Scientist: A phenylalanine juts from a loop at this site on the target, a cytidine deaminase-like protein from Pyronemataceae. The target sequence is: MSDWPLSTHLAHLRHALTLAQSCPPTTTAFSVGAVLVSPRGSVLSTGYSRELPGNTHAEQNALTKLLPATPPAGSVLYTTMEPCSERLSGNTPCLDRILFPENRGITVVVVGVKEPSTFIAENVAERNLKDAGVEYLYVGGLEGEILEAATKGHGKKKKEEDTA

The starting design, a 66-residue minibinder, is: NKELIEEKLKELAQDFFADMAYYFQLLRRAGGDGEARRRYISYIRDTLERFARKFRQLLERLAKAQ

Structure prediction before any mutation:
């Protein structure tokens, strides 16, 4: 999996970016996209922030939509932003969901941007994935576009307040 | 202020039901694997306790927001 060409990783990350760009804007949460790819390179599932009802995360939605199937051994999970290791709401973080026994077929997680740590002391996703035998790959090149998509609605609250 | 609280109540309920549906599917798939079953029951319990506390707090705020 880590032997795939950089261009393959970037293509899947760009697919995830397109999903992030389709999220409805919000002032309080990042808009993230995720793509789950089989060991043979086919797309098994996709997800994006708030795609399913609730404050649902991209990785969560990709895994939920895959059921009743589970990731086959050697699957690669692409996410535009680093999976959260802790949620302010206290809900189960995406890192824990990725590591559920039913999802252990995921052997590589590829991220396009590490999650900003403005209110969380440290995101430990890389360490926890490594300890569980899951490879963590940070693939640069799309950070600007990913961050623009992720924060698209964060400025609109000010504009709506100004016009109202 | 009332509208914001009502939106948070709806979101909290939606998150709760999404997690419960997912965990029940995982529990069903665990079959006789006792360790997996205990883990998913623990996730369900924690989710229920957190939901009940937060939902009640928001309902009390909504009732006072006259």
């Amino acid at each position: 999996m880590s032997d795939w060409p950089l261009s393959t990783h970037l293509a899947h990350l760009r697919h995830a970016l397109t999903l992030a760009q389709s999220c409805p804007p919000t002032t309080t949460a990042f808009s993230v996209g995720a793509v789950l790819v089989s060991p043979r390179g086919s797309v098994l599932s996709t997800g994006y922030s708030r795609e399913l009802p609730g404050n649902t995360h991209a990785e969560q939605n990709a895994l939920t939509k895959l059921l009743p199937a589970t990731p086959p051994a050697g699957s690669v999970l692409y996410t535009t932003m680093e999976p959260c290791s802790e949620r302010l709401s206290g809900n189960t973080p995406c890192l824990d969901r990725i590591l559920f026994p039913e999802n252990r077929g995921i052997t590589v997680v590829v991220v396009g941007v590490k999650e900003p740590s403005t209110f969380i002391a440290e995101n430990v996703a890389e360490r926890n994935l490594k300890d569980a035998g899951v490879e963590y790959l940070y693939v640069g090149g799309l950070e600007g576009e990913i961050l623009e998509a992720a924060t698209k609605g964060h400025g609109k609250k000010k504009k709506e307040e100004d016009t109202a | 202020n009332k509208e914001l609280i009502e939106e948070k109540l709806k979101e909290l309920a939606q998150d709760f039901f999404a997690d419960m549906a997912y965990y029940f599917q995982l529990l069903r798939r665990a079959g006789g694997d006792g360790e997996a079953r205990r883990r998913y029951i623990s996730y369900i319990r924690d989710t229920l306790e957190r939901f009940a506390r937060k939902f009640r707090q928001l309902l009390e705020r909504l009732a006072k927001a006259q």

Colleague: That is the target's F100, which both binder helices touch at the outset. Every structure and effect on binding here is a computational judgement, not a measurement.

Scientist: If the first step introduces Q14R, L26F and K54F, does predicted binding go down?

Colleague: Yes, it drops. In helix 1, Q14 hydrogen-bonds to the target's G54 backbone and L26 rests against its F100 and E102; helix 2's K54 only grazes the target. The bulkier variant has no reliable pose to reveal a culprit, so the start remains the working design.

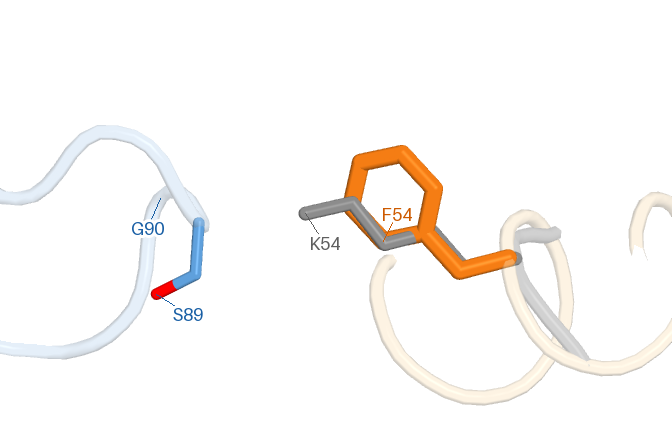
K54F near target S89 and G90, overlaid on the earlier pose, with the old side chain gray, the new orange and target residues blue. Only one of the repeated predictions is pictured each time, with dashes for its possible hydrogen bonds; a bond that most other predictions lack is treated as absent in the text.

Scientist: Is D15N alone predicted to bind less well?

Colleague: Yes, less well. Helix 1's D15 lies against the target's G54 and N55, hydrogen-bonding to the latter's backbone. Asparagine keeps the size and removes the charge, but the pose becomes uncertain.

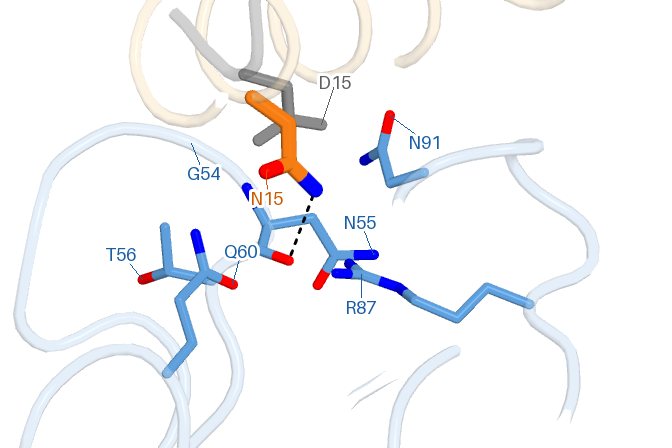
D15N with target G54, N55 and N91.

Scientist: Might D15N with Q25V and Y43R be expected to bind more poorly?

Colleague: No, it should bind far better, and becomes the working design. N15 bonds to the target's G54 backbone, and V25 adds target P68 to its L67 contact. In helix 2, R43 still touches target F100 and gains a salt bridge to E102. Greasy packing and charge pairing may both help, though neither is isolated.

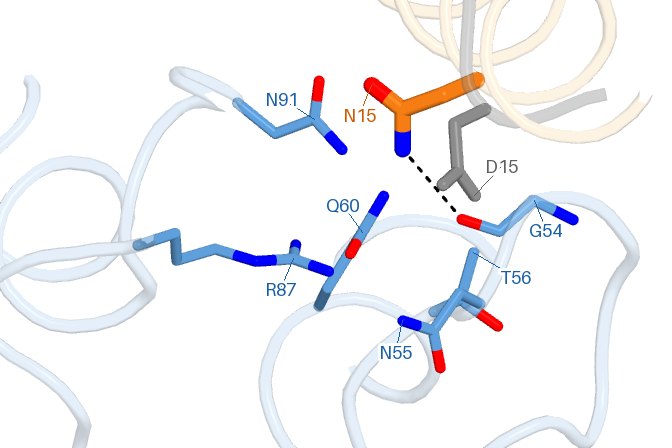
D15N with target G54, Q60 and N91.

Scientist: Classify N15Y, Y23K and R29Q by predicted effect on affinity.

Colleague: Strongly affinity-reducing, with no dependable pose. These helix 1 edits replace N15, bonded to target G54, the barely engaged Y23, and R29, bonded to target P68 and T70. Tyrosine may be too bulky and glutamine too short.

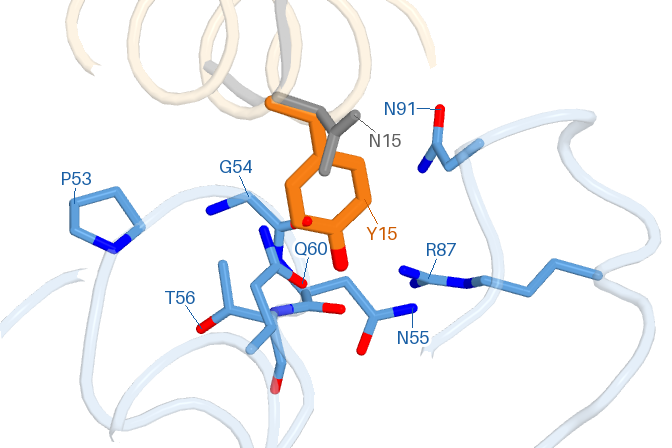
N15Y near target G54 and N91, overlaid on the earlier pose.

Scientist: Would F17P, Y40I and K54R be expected to raise or lower binding?

Colleague: Lower it, most likely. R54 gains a hydrogen bond to the target's L88 backbone, while I40 touches target E102 without tyrosine's hydrogen bond. Position 17 makes no steady contact, but proline may distort helix 1, where Q14 loses its hold.

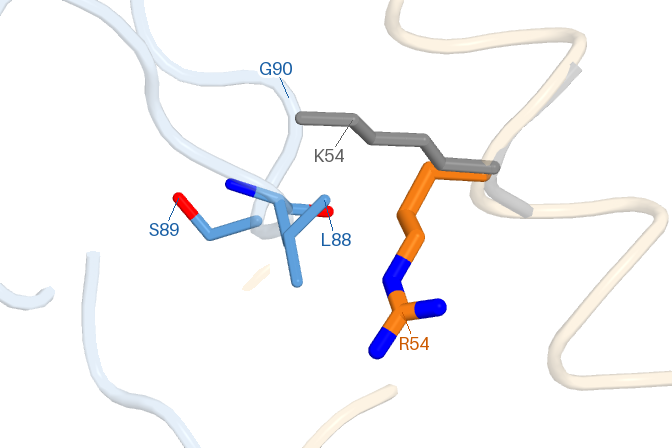
K54R with target L88, S89 and G90, the old binder overlaid on the new pose.

Scientist: If I introduce Y23M, Y40K and R43W, does predicted binding go down?

Colleague: No, it holds about steady. M23 settles against target F100, W43 spreads over target L99, F100 and P101, and K40 takes over the salt bridge to E102. The binder's R29 loses a backbone bond. Gains and losses may cancel, and the working design stays.

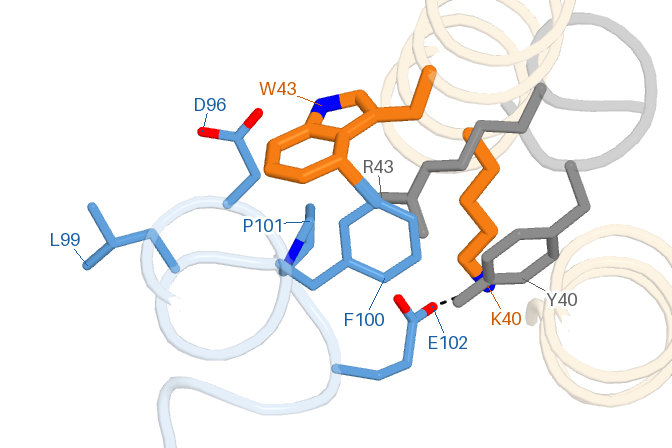
R43W and Y40K with target L99, F100, P101 and E102.

Scientist: Is R43N predicted to bind less well than the working design?

Colleague: Yes, far less well, with no convincing pose. Arginine offers a long stem to the target's F100 and a positive tip to its E102. Asparagine probably lacks the reach, and has no charge.

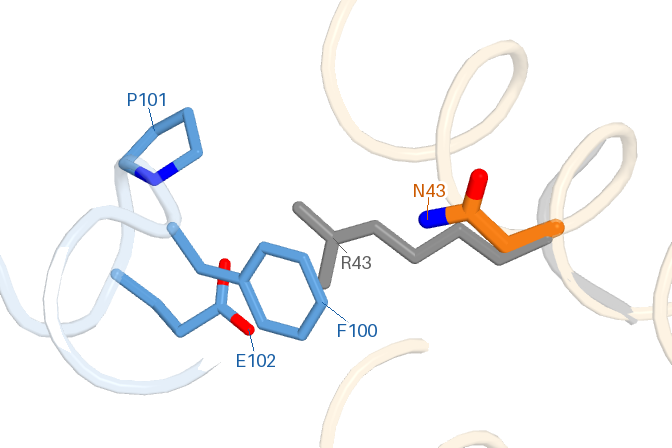
R43N near target F100, P101 and E102, overlaid on the earlier pose.

Scientist: Might Y23K, L26I and R43Q be expected to bind more poorly?

Colleague: Yes, much poorer binding is expected, and the placement is unresolved. Glutamine cannot make R43's salt bridge, isoleucine reshapes the side chain touching target L67, and lysine puts charge near target F100. Any could contribute.

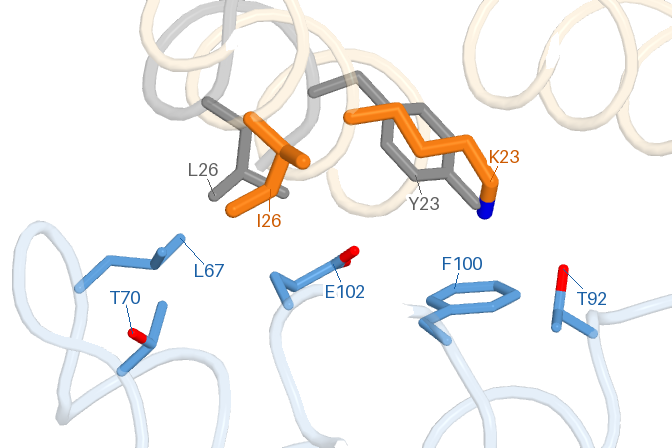
L26I and Y23K with target L67, F100 and E102.

Scientist: How would you classify A18L, A21M and F51H?

Colleague: Affinity-enhancing, by prediction, so all three carry forward. In helix 1, A18 hardly reaches target P53, whereas L18 lies against target L52, a natural hydrophobic partner. M21 has no steady contact and helix 2's H51 only brushes target N91, but neighbouring R50 gains hydrogen bonds to target G90 and T92. The credit cannot be divided.

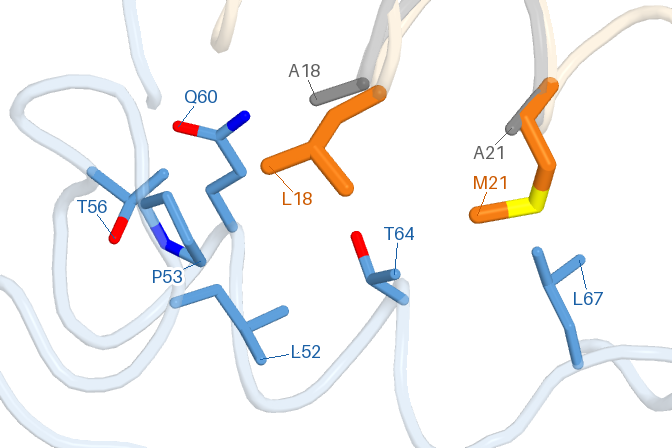
A18L and A21M with target L52, P53, T64 and L67.

Scientist: Should Y22K, Y40N and R43E raise or lower predicted binding?

Colleague: Lower it sharply, most likely; no credible pose emerges. Helix 1's Y22 covers the target's L63, T64 and L67, a patch probably ill-suited to lysine. N40 shrinks a side chain touching target E102, and E43 may repel that glutamate.

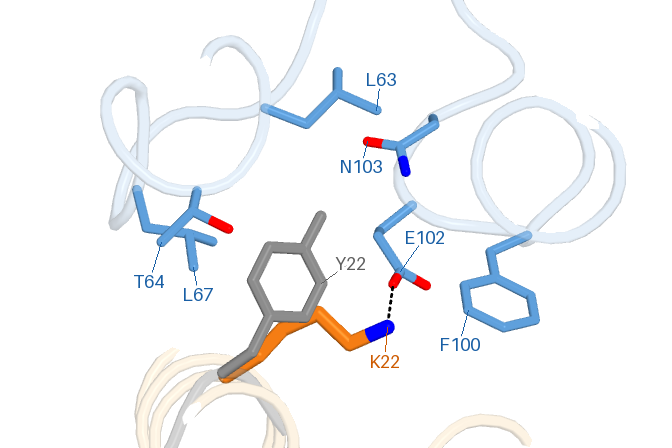
Y22K with target L63, T64 and L67.

Scientist: If I introduce Y40I alone, does predicted binding go down?

Colleague: No, it goes up, and this becomes the working design. Isoleucine touches target E102 as tyrosine does. R43 loses its salt bridge, while distant N15 gains a hydrogen bond to target Q60 and L12 meets target G90. Perhaps the smaller side chain lets the binder reseat; the local contact doesn't explain it.

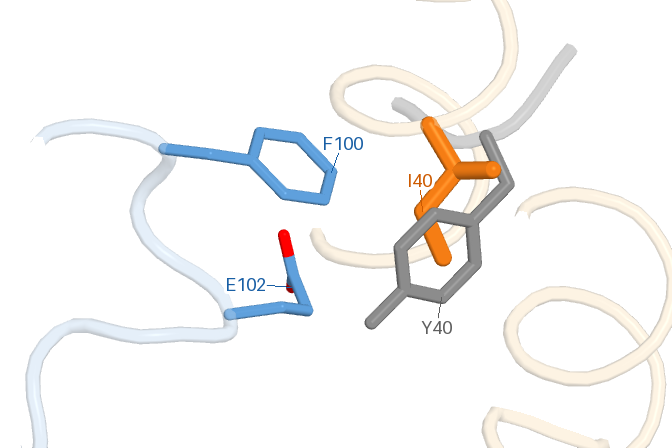
Y40I with target F100 and E102.

Scientist: Is R43F predicted to bind less well?

Colleague: Yes, less well. R43 now hydrogen-bonds to the target's D96 backbone while resting on F100. Phenylalanine touches F100 and P101 but cannot make that bond, which suggests ring packing alone is an inadequate substitute.

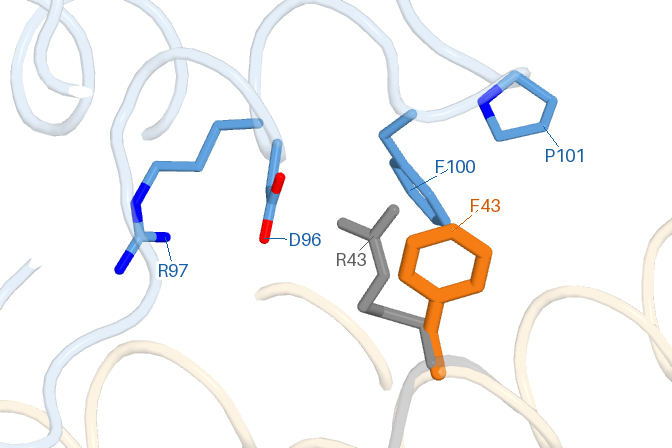
R43F with target D96, F100 and P101.

Scientist: Might the step E11I, Q14M and N15T be expected to weaken binding?

Colleague: Yes, far weaker binding is expected. I11 keeps glutamate's contacts with target G54 and N55, but M14 loses the bond to the G54 backbone, and T15 the bond to target Q60. This polar region seems to suit helix 1's amides.

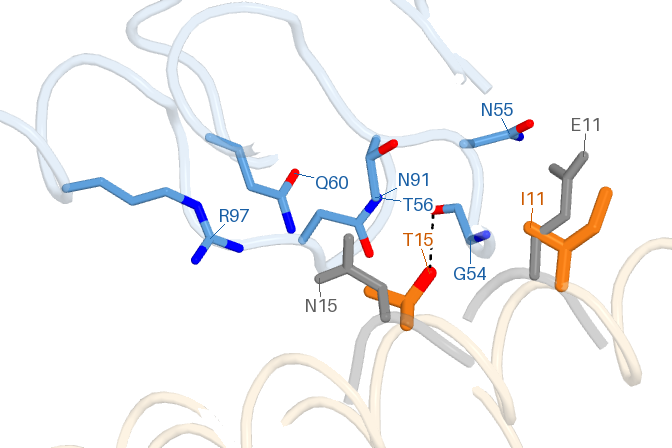
N15T and E11I with target G54, N55, Q60 and N91.

Scientist: What is the predicted class for Q14M, A36M and K54Y?

Colleague: Strongly affinity-reducing. M14 again gives up the bond to target G54, and Y54 loses the one K54 now makes to the target's L88 backbone. Helix 2's M36, like alanine, scarcely touches the target. Those lost backbone bonds are a plausible cause.

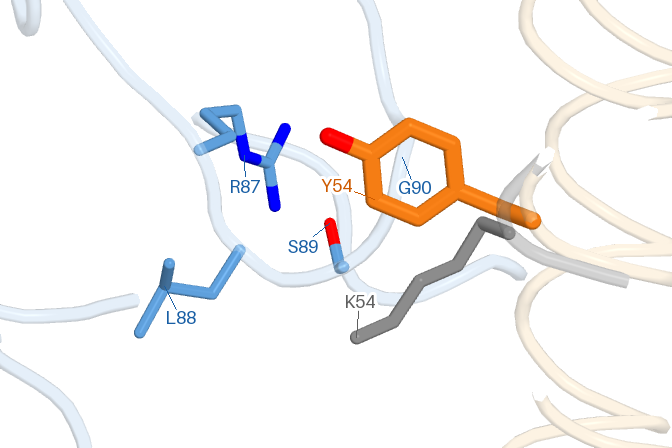
K54Y with target L88, S89 and G90.

Scientist: Would E11Q, L18R and R50L be expected to raise or lower binding?

Colleague: Lower it greatly, most likely. R50 lies along target G90, T92 and P93 and salt-bridges to D96; leucine trades all that for a contact with target R87. Q11 loosens from target G54 and N55. R18 gains a bond to the target's P53 backbone, apparently too little to compensate.

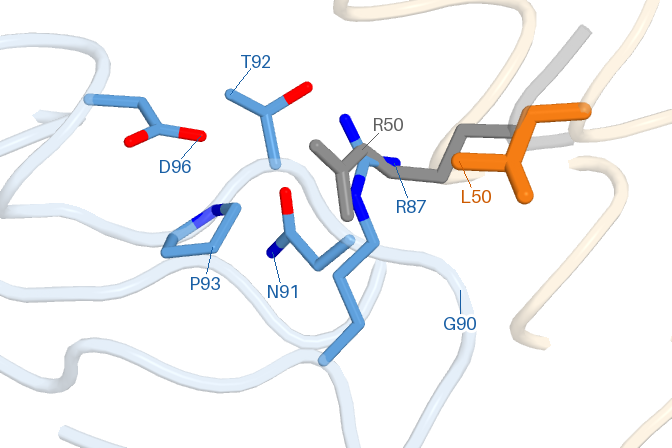
R50L with target R87, T92, P93 and D96.

Scientist: If I introduce L26V, R43Y and R50W, does predicted binding go down?

Colleague: Yes, steeply, leaving no trustworthy pose. Valine shortens the side chain on target L67, and rings replace both arginines that engage target D96, probably sacrificing useful polar contacts.

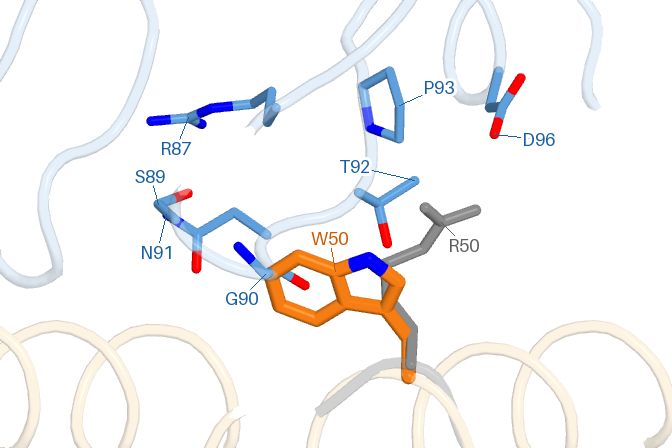
R50W near target G90, T92 and D96, overlaid on the earlier pose.

Scientist: Is the variant with D19M, V25Y and K54I predicted to bind less well?

Colleague: Yes, far less well, and its position is uncertain. Methionine cannot form helix 1's salt bridge from D19 to target R97, nor isoleucine K54's bond to target L88. Tyrosine may also crowd the target's L67 and P68.

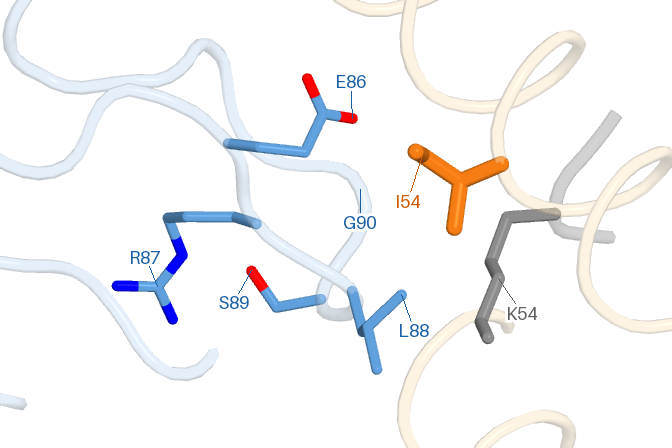
K54I with target L88, S89 and G90.

Scientist: Which design comes out best?

Colleague: The one carrying D15N, A18L, A21M, Q25V, Y40I, Y43R and F51H. It has a confidently modelled interface and is predicted to bind far better than the start. Its sequence is: NKELIEEKLKELAQNFFLDMMYYFVLLRRAGGDGEARRRIISRIRDTLERHARKFRQLLERLAKAQ

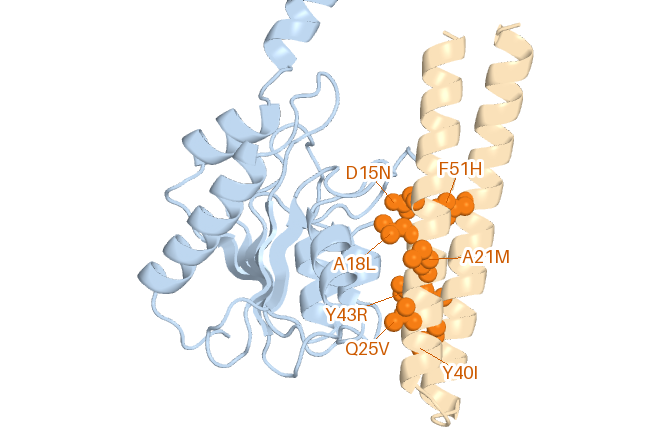
The final complex, with the target pale blue, the binder pale orange and changed side chains as orange spheres.

Scientist: So what does this target want from a binder?

Colleague: The predictions favor hydrophobic packing flanked by polar anchors. On helix 1, that means L18 against target L52, and Y22, V25 and L26 around target L67. Amides at binder positions 14 and 15 bond to the target's G54 backbone, though N15 is favored only alongside other edits. D19 pairs with target R97, and R29 bonds to target T70.

On helix 2, they favor isoleucine over tyrosine at 40 and long, positive side chains elsewhere: R43 across target F100, R50 reaching target D96, and K54 at the target's L88 backbone. Tryptophan at 43 is tolerated in a variant that also carries M23 and K40.

They argue against short polar residues at 43, greasy replacements for the polar anchors, lysine at 22 or 23, and proline within helix 1. Only the preferences at 40 and 43 have support from single edits; the rest are inferred from contacts and grouped edits.